Mutational analysis of a minibinder designed against Gp90

Target sequence, Gp90: MRKIERQMNTAISNGVDFKSSNTEVISYTNSSDVFLHGNLIARIGETWIELFDGGWQTNTTKSRLNAILAEHGCGNECVFQKNFQWFVNINNGKNEMSTVPFFSGMRLN

Starting binder sequence: MKELLDSLTDGQRLNAYVVLALKADGDMLDAIVAGLSEEDQRYVRRQYEESKKQEKRNPEQFKKMLEMIIKTEIFQAFAKEVMQ

Predicted structure:
């Protein structure tokens, strides 16, 4: 996990604002929004996570999303690319995994 | 097929409602979400609009993604259940 991604994740966990370089966390009462280059890439609620591509499916966006899923997801969830298409491994909360195409704005749990 | 639908998380079900609305090109959106709570209806409508923005930015990738989801057995079962 990159230093900026650890800082991002700490801010999400502590419910505080964070901004450094290209990455920003805006904290709300029951959720956090994460921005990359000023574009929304994730929302983290108490029981759910929403993933966005921020307009561009770049390696940096995927790295940020995977750092978020590693810390705040249900375990073993990730975004990956196959044949120029993003997919998500989803954990249903019982370690039953499924793979679906990535869908900007998709909600996990 | 019914046991497949039972394995969906709440988020996966909401995502499937969004896909169903996209497949119908928005004309059936009100009917599709009518049985959902007001909170879930707001989510589906918000995500439908986000998806239309994604489609505008990269229409060929969006079309491929949507086709992959629609062809799945689990989505076909979902669509049949909701649209009955």

All structures and outcomes described here are computed predictions, and none rests on a measurement.

1. The first variant applies p.Thr9Ser to the starting design, the initial baseline. Binder Thr9 lies in a loop against target Asn92. As a result of the mutation, predicted affinity is gained, and the variant becomes the baseline. Ser9 touches target Asn92 and Asn109, while the backbone of binder Ser7 gains a hydrogen bond to that same Asn92. Losing a methyl group may let the loop settle closer.

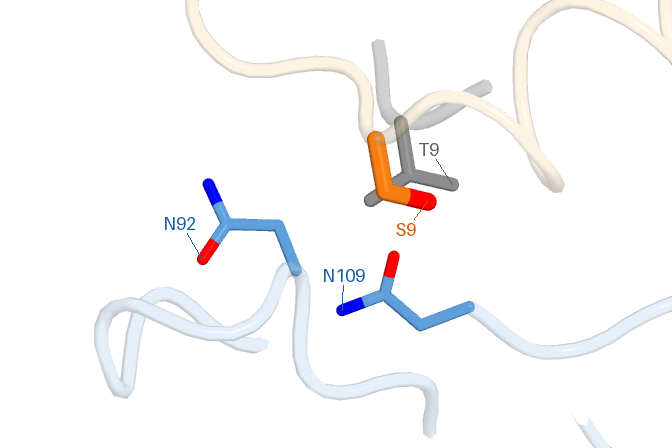
The p.Thr9Ser site, with the old side chain in gray, the new in orange, and target Asn92 and Asn109 in blue. Here and below, any dashes link polar atoms that lie close in one sampled model; the discussion ignores those that don't recur across predictions.

2. In p.Ser7Glu + p.Gly11Ser, the binder changes Ser7 (helix 1), bonded to target Asn92, and Gly11 (helix 2), which grazes target Arg107 and Asn109. Due to these mutations, the modelled interaction is undermined, and the baseline stands. Ser11 rests on target Arg107 and hydrogen-bonds to Asn109, but Glu7 has no lasting contact, and binder Asn15 loses packing against target Met106 and Arg107. The losses may outweigh the gains.

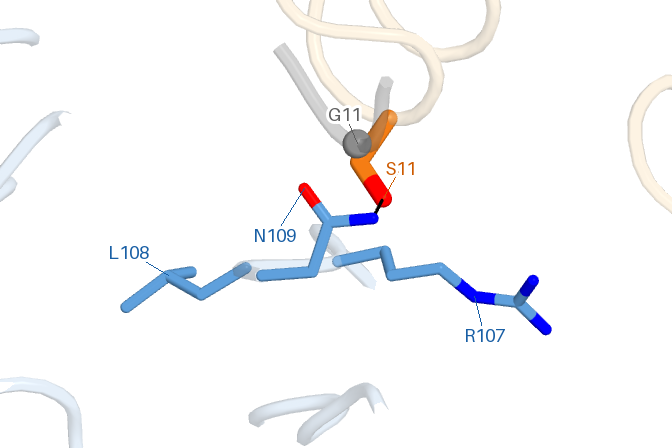
The p.Gly11Ser site with target Arg107, Leu108 and Asn109.

3. The pair p.Asn15Val + p.Tyr43Trp alters helices 2 and 4. Binder Asn15 contacts target Phe103, Met106 and Arg107, hydrogen-bonding to the Arg107 backbone; binder Tyr43 lies against target Glu50 and Arg107 and bonds to the Gly105 backbone. This variant is expected to bind far less tightly than the baseline and is dropped. No reliable binding mode emerges. Valine cannot form side-chain hydrogen bonds and tryptophan may be too bulky, so either could be responsible.

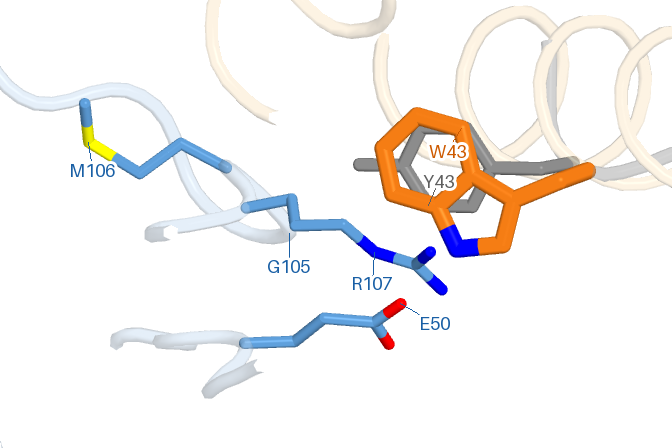
The p.Tyr43Trp site, overlaid on the earlier pose, with target Glu50, Gly105 and Arg107.

4. In helix 4, p.Gln54Ile + p.Arg57Val replaces a glutamine hydrogen-bonded to the backbone of target Ser104 and an arginine resting on target Gly55. With both present, the binder's hold is predicted to loosen greatly, and neither is kept. Ile54 meets target Gly54, and Val57 meets target Gly55 and Trp56, while distant contacts with target Ile90 and Asn92 disappear. Losing a polar anchor may shift the whole binder.

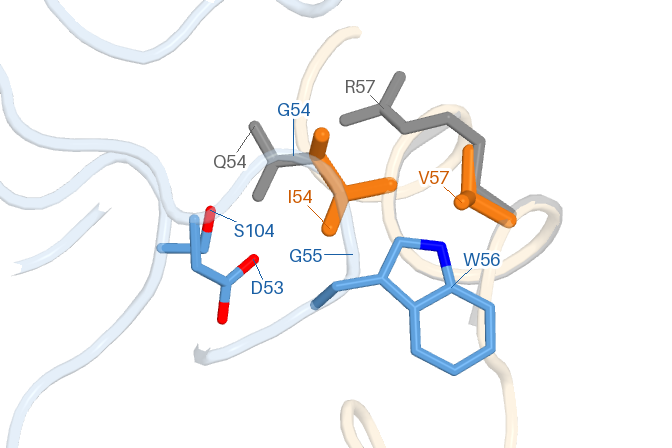
The p.Gln54Ile + p.Arg57Val sites, with the old binder overlaid on the new pose, beside target Gly54, Gly55, Trp56 and Ser104.

5. In helix 5, p.Met65Glu + p.Met68Ser removes two methionines, the first touching target Pro101 and Phe103, the second Gln85, Phe87 and Pro101. Predicted binding is probably indistinguishable from the baseline, which stays. Binder Glu65 hydrogen-bonds to target Gln57 but approaches the like-charged Asp53; binder Ser68 bonds to target Gln85 and touches Pro101. These bonds, with new packing by binder Ile69 and Thr72, may offset the lost hydrophobic surface.

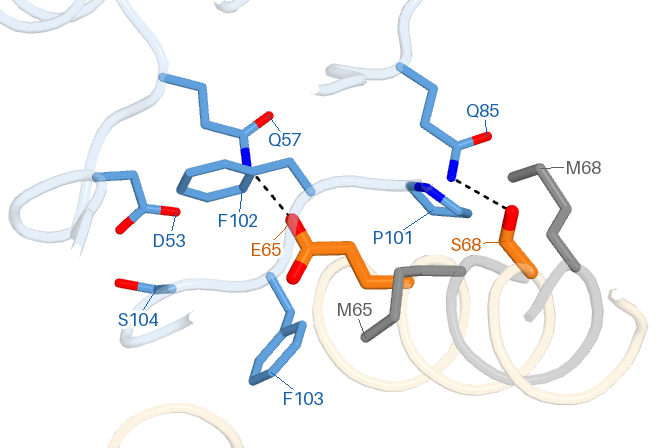
The p.Met65Glu + p.Met68Ser sites with target Asp53, Gln57, Gln85, Pro101 and Phe103.

6. The variant p.Gln12Met + p.Tyr43Gln changes binder Gln12 (helix 2), which touches target Ile90 and hydrogen-bonds to Ser98, and binder Tyr43, which contacts target Glu50, Gly105 and Arg107. As a result, computed affinity is gained, and both mutations enter the baseline. Met12 lies against target Ile90 and Asn92, and Gln43 hydrogen-bonds to target Glu50 and Arg107, although binder Arg46 loses its salt bridge to that glutamate. Methionine plausibly suits the nonpolar isoleucine, and an amide the charged pair, but their contributions cannot be separated.

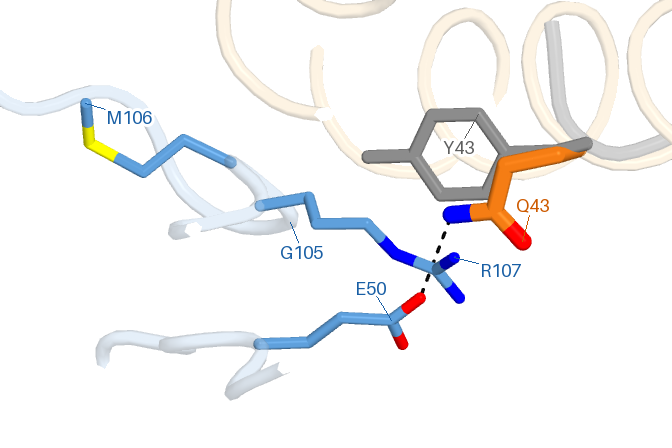
The p.Tyr43Gln site with target Glu50, Gly105 and Arg107.

7. The mutations p.Asp25Asn + p.Asn58Leu affect two binder loop residues without persistent target contacts. Due to the pair, the predicted interaction is reinforced, and both are carried forward. Asn25 still has no steady partner, whereas Leu58 settles against target Gln57. This added packing is a plausible cause, though neither mutation is tested alone.

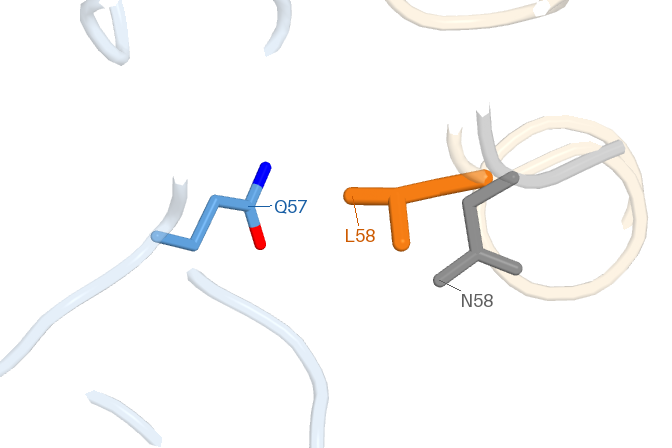
The p.Asn58Leu site with target Gln57.

8. In p.Gln47Gly + p.Ile74Glu, the binder changes Gln47 (helix 4), hydrogen-bonded to the backbone of target Gly105, and Ile74 (helix 6), which has no regular target contact. The variant is predicted to bind far less tightly than the baseline and is set aside. Its placement on the target is uncertain. Glycine can destabilize a helix, and a charge replacing isoleucine could disturb the binder's own fold.

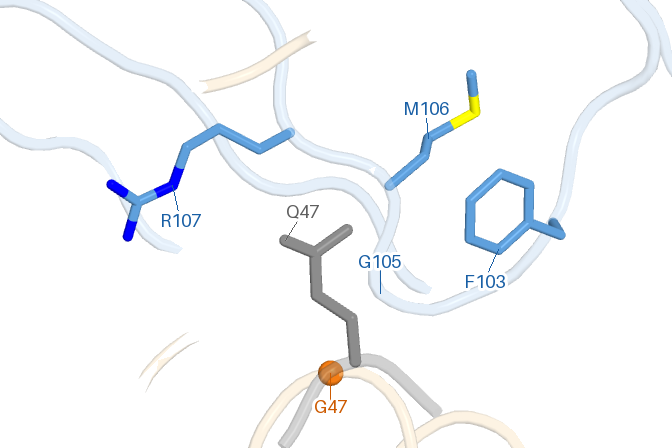
The p.Gln47Gly site with target Phe103, Gly105 and Arg107.

9. The pair p.Gln61Glu + p.Met65Leu lies in helix 5. Binder Gln61 hydrogen-bonds to target Gln57 and, through its own backbone, to target Gln85; binder Met65 covers target Pro101 and Phe103. With both mutations present, the modelled hold loosens, and the baseline remains. Glu61 has no stable contact, Leu65 retains only target Phe103, and binder Glu50 releases target Ser104. The lost hydrogen bonds may account for the decline.

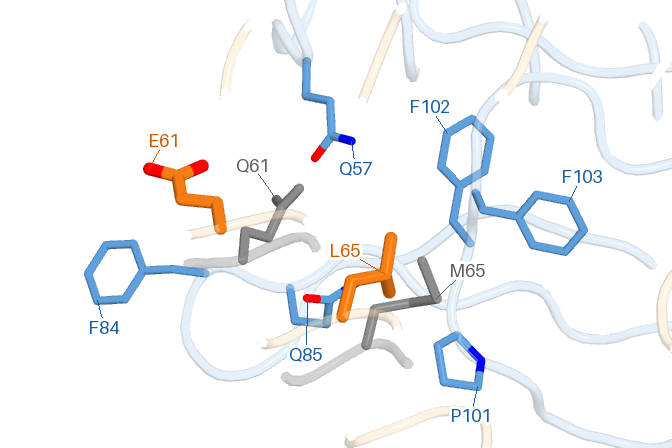
The p.Gln61Glu + p.Met65Leu sites with target Gln57, Gln85, Pro101 and Phe103.

10. Alone, p.Met65Leu replaces the same methionine over target Pro101 and Phe103. Predicted binding is probably far looser than the baseline, so methionine stays. Leu65 now touches target Gln85 and Pro101, while binder Met68 loses target Gln85 and binder Ser7 loses target Asn92. Branched leucine may fit poorly, since methionine is dispensable in variant 5. The contacts do not explain why variant 9 suffers less.

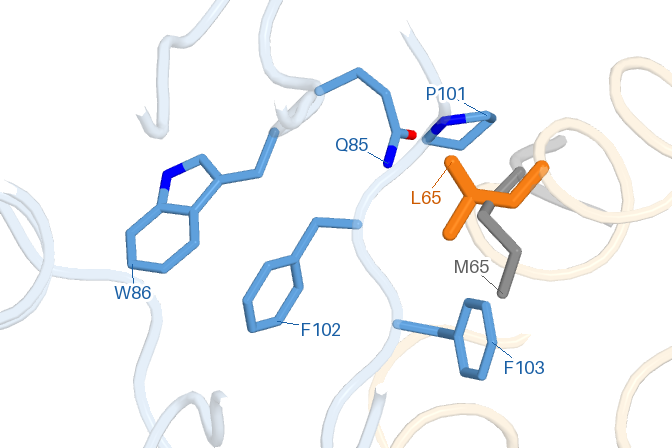
The p.Met65Leu site with target Gln85, Pro101 and Phe103.

11. The variant p.Asp27Glu + p.Gln47Gly alters binder Asp27 (helix 3), which lacks a steady partner, and Gln47, bonded to target Gly105. As a result, predicted affinity is neither appreciably gained nor lost, and the baseline is retained. Glu27 remains uninvolved, Gly47 only brushes target Ser104, and binder Val19 reaches target Phe103. The lost hydrogen bond appears dispensable.

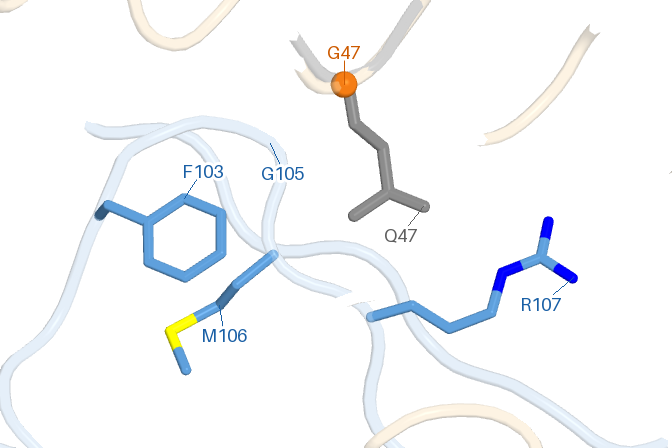
The p.Gln47Gly site with target Phe103, Gly105 and Met106.

12. Both mutations of p.Arg46Leu + p.Glu50Asp fall in helix 4. Binder Arg46 sits near the like charges of target Arg43 and Arg107; binder Glu50 contacts target Phe52, Ser104 and Gly105, hydrogen-bonding to the serine. Due to the pair, the computed interaction is severely undermined, and neither is adopted. No dependable complex is obtained. Aspartate may be too short to preserve the glutamate's contacts, although the leucine could also be responsible.

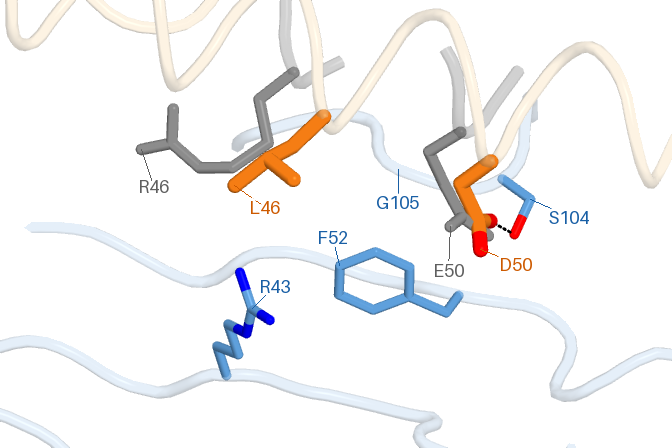
The p.Arg46Leu + p.Glu50Asp sites with target Arg43, Phe52, Ser104 and Gly105.

13. By itself, p.Gln47Gly removes the binder side chain bonded to the backbone of target Gly105. This variant is expected to bind about as well as the baseline, which is kept. Gly47 again skims target Ser104, and binder Val19 meets target Phe103, perhaps compensating. The large loss in variant 8 therefore points to p.Ile74Glu, alone or in combination with the glycine.

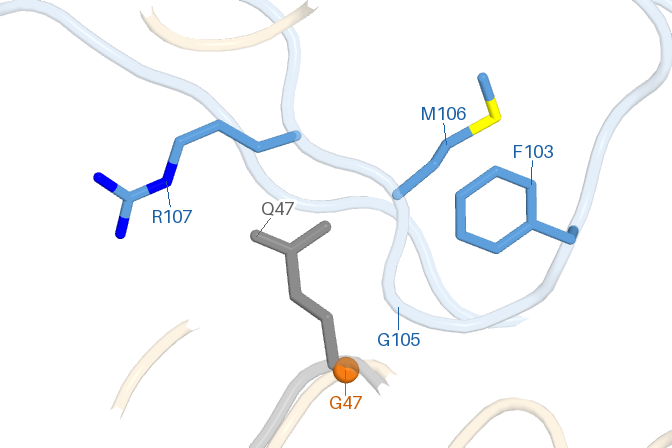
The p.Gln47Gly site with target Gly105, Met106 and Arg107.

14. The pair p.Asn15Tyr + p.Gln54Thr replaces two binder amides that hydrogen-bond to the target backbone, at Arg107 and Ser104 respectively. With both present, the predicted hold loosens sharply, and the baseline stands. The binder cannot be placed with confidence. Tyrosine may crowd the asparagine's site, while threonine may fall short of target Ser104.

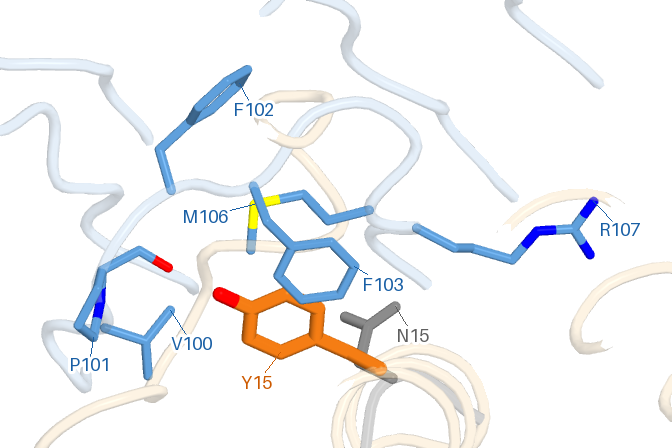
The p.Asn15Tyr site, overlaid on the earlier pose, with target Phe103, Met106 and Arg107.

15. In p.Asn15Ala + p.Leu58Phe, the binder changes Asn15, set against target Phe103, Met106 and Arg107, and Leu58, which touches target Gln57. Modelled binding is probably much looser than the baseline, and the variant is discarded. Its contacts cannot be assigned reliably. Alanine is too small to crowd the site, suggesting that the missing amide matters, though phenylalanine may contribute.

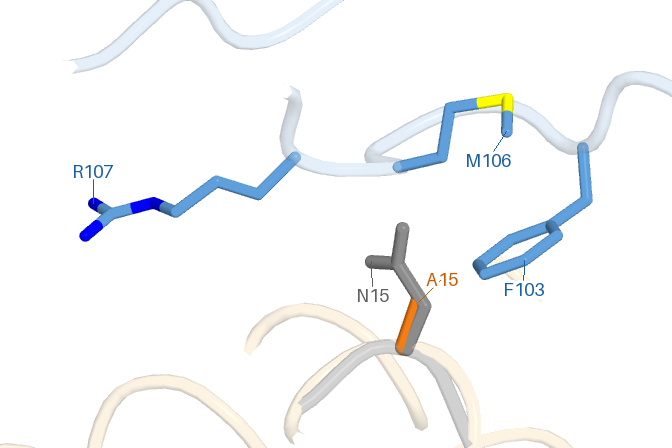
The p.Asn15Ala site, overlaid on the earlier pose, with target Phe103, Met106 and Arg107.

16. The variant p.Met12Gln + p.Asn15Ala reverts the methionine lying on target Ile90 and removes the amide bonded to target Arg107. As a result, much predicted affinity is lost, and the baseline is unchanged. No convincing arrangement emerges. Because earlier baselines accommodate binder Gln12, the loss of Asn15 is the likelier cause.

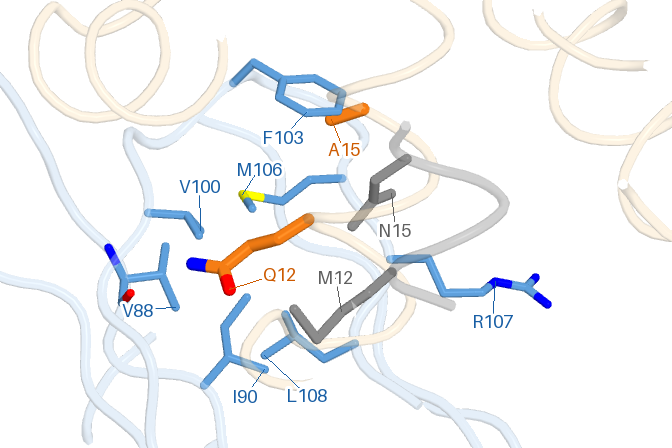
The p.Met12Gln + p.Asn15Ala sites, overlaid on the earlier pose, with target Ile90, Phe103, Met106 and Arg107.

17. The mutations p.Glu50Tyr + p.Gln61Leu replace binder Glu50, which contacts target Phe52, Ser104 and Gly105, and binder Gln61, bonded to target Gln57 and Gln85. Due to these changes, the predicted interaction is strongly undermined, and both are rejected. The binding geometry is unresolved. Tyrosine may be too large for its site, and leucine cannot reproduce the glutamine's side-chain hydrogen bond.

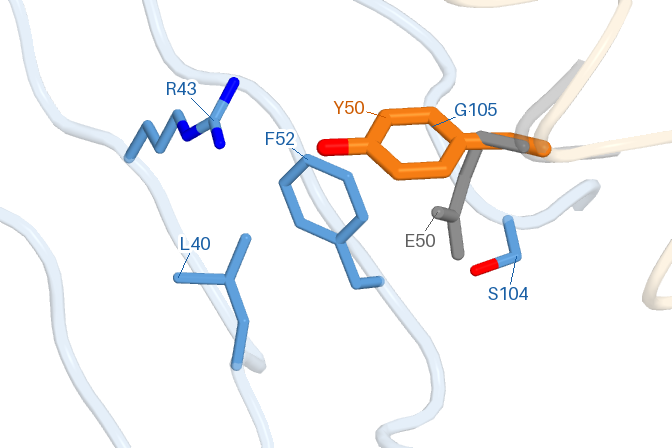
The p.Glu50Tyr site, overlaid on the earlier pose, with target Phe52, Ser104 and Gly105.

18. The pair p.Ser7Glu + p.Gln61Glu places acids at binder positions that hydrogen-bond to target Asn92 and to target Gln57 and Gln85. The variant is expected to bind far less tightly than the baseline and is not retained. No trustworthy complex results. Each glutamate lacks steady contacts in an earlier variant (2 and 9), so together they may release two separate parts of the interface.

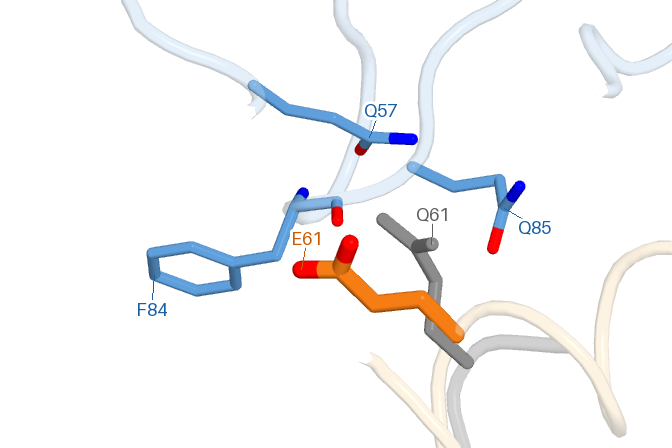
The p.Gln61Glu site with target Gln57, Phe84 and Gln85.

The best design overall is variant 7, carrying p.Thr9Ser + p.Gln12Met + p.Asp25Asn + p.Tyr43Gln + p.Asn58Leu. It is predicted to bind far better than the starting design, with a confidently modelled interface.

Final binder sequence: MKELLDSLSDGMRLNAYVVLALKANGDMLDAIVAGLSEEDQRQVRRQYEESKKQEKRLPEQFKKMLEMIIKTEIFQAFAKEVMQ

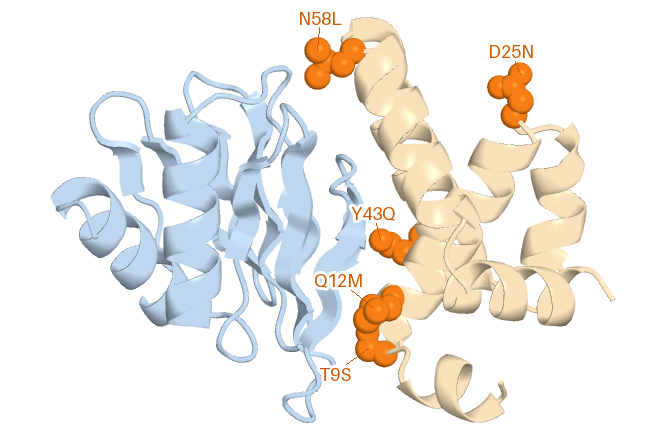
The final complex, with the target in pale blue, the binder in pale orange and side chains differing from the start as orange spheres.

The predictions favor a binder that meets the target segment from Phe103 to Arg107 with well-fitted polar side chains: asparagine at binder position 15, glutamate at 50 and glutamine at 54, supported by Gln61 against target Gln57. Every variant replacing one of these fares worse, although always alongside a second mutation. They also favor a small serine at binder position 9 and, on evidence from pairs, methionine at 12 against target Ile90, glutamine at 43 bonded to target Glu50 and Arg107, and leucine at 58 against target Gln57.

Binder Met65, Met68 and Ile69 cover the nonpolar patch around target Pro101, though one polar replacement of both methionines is tolerated, as is glycine at binder position 47. The predictions argue against leucine at binder position 65 and, less directly, against glutamate at 7, 61 or 74 and the paired hydrophobic substitutions at 54 and 57. New contacts seldom appear to compensate when established ones are displaced elsewhere.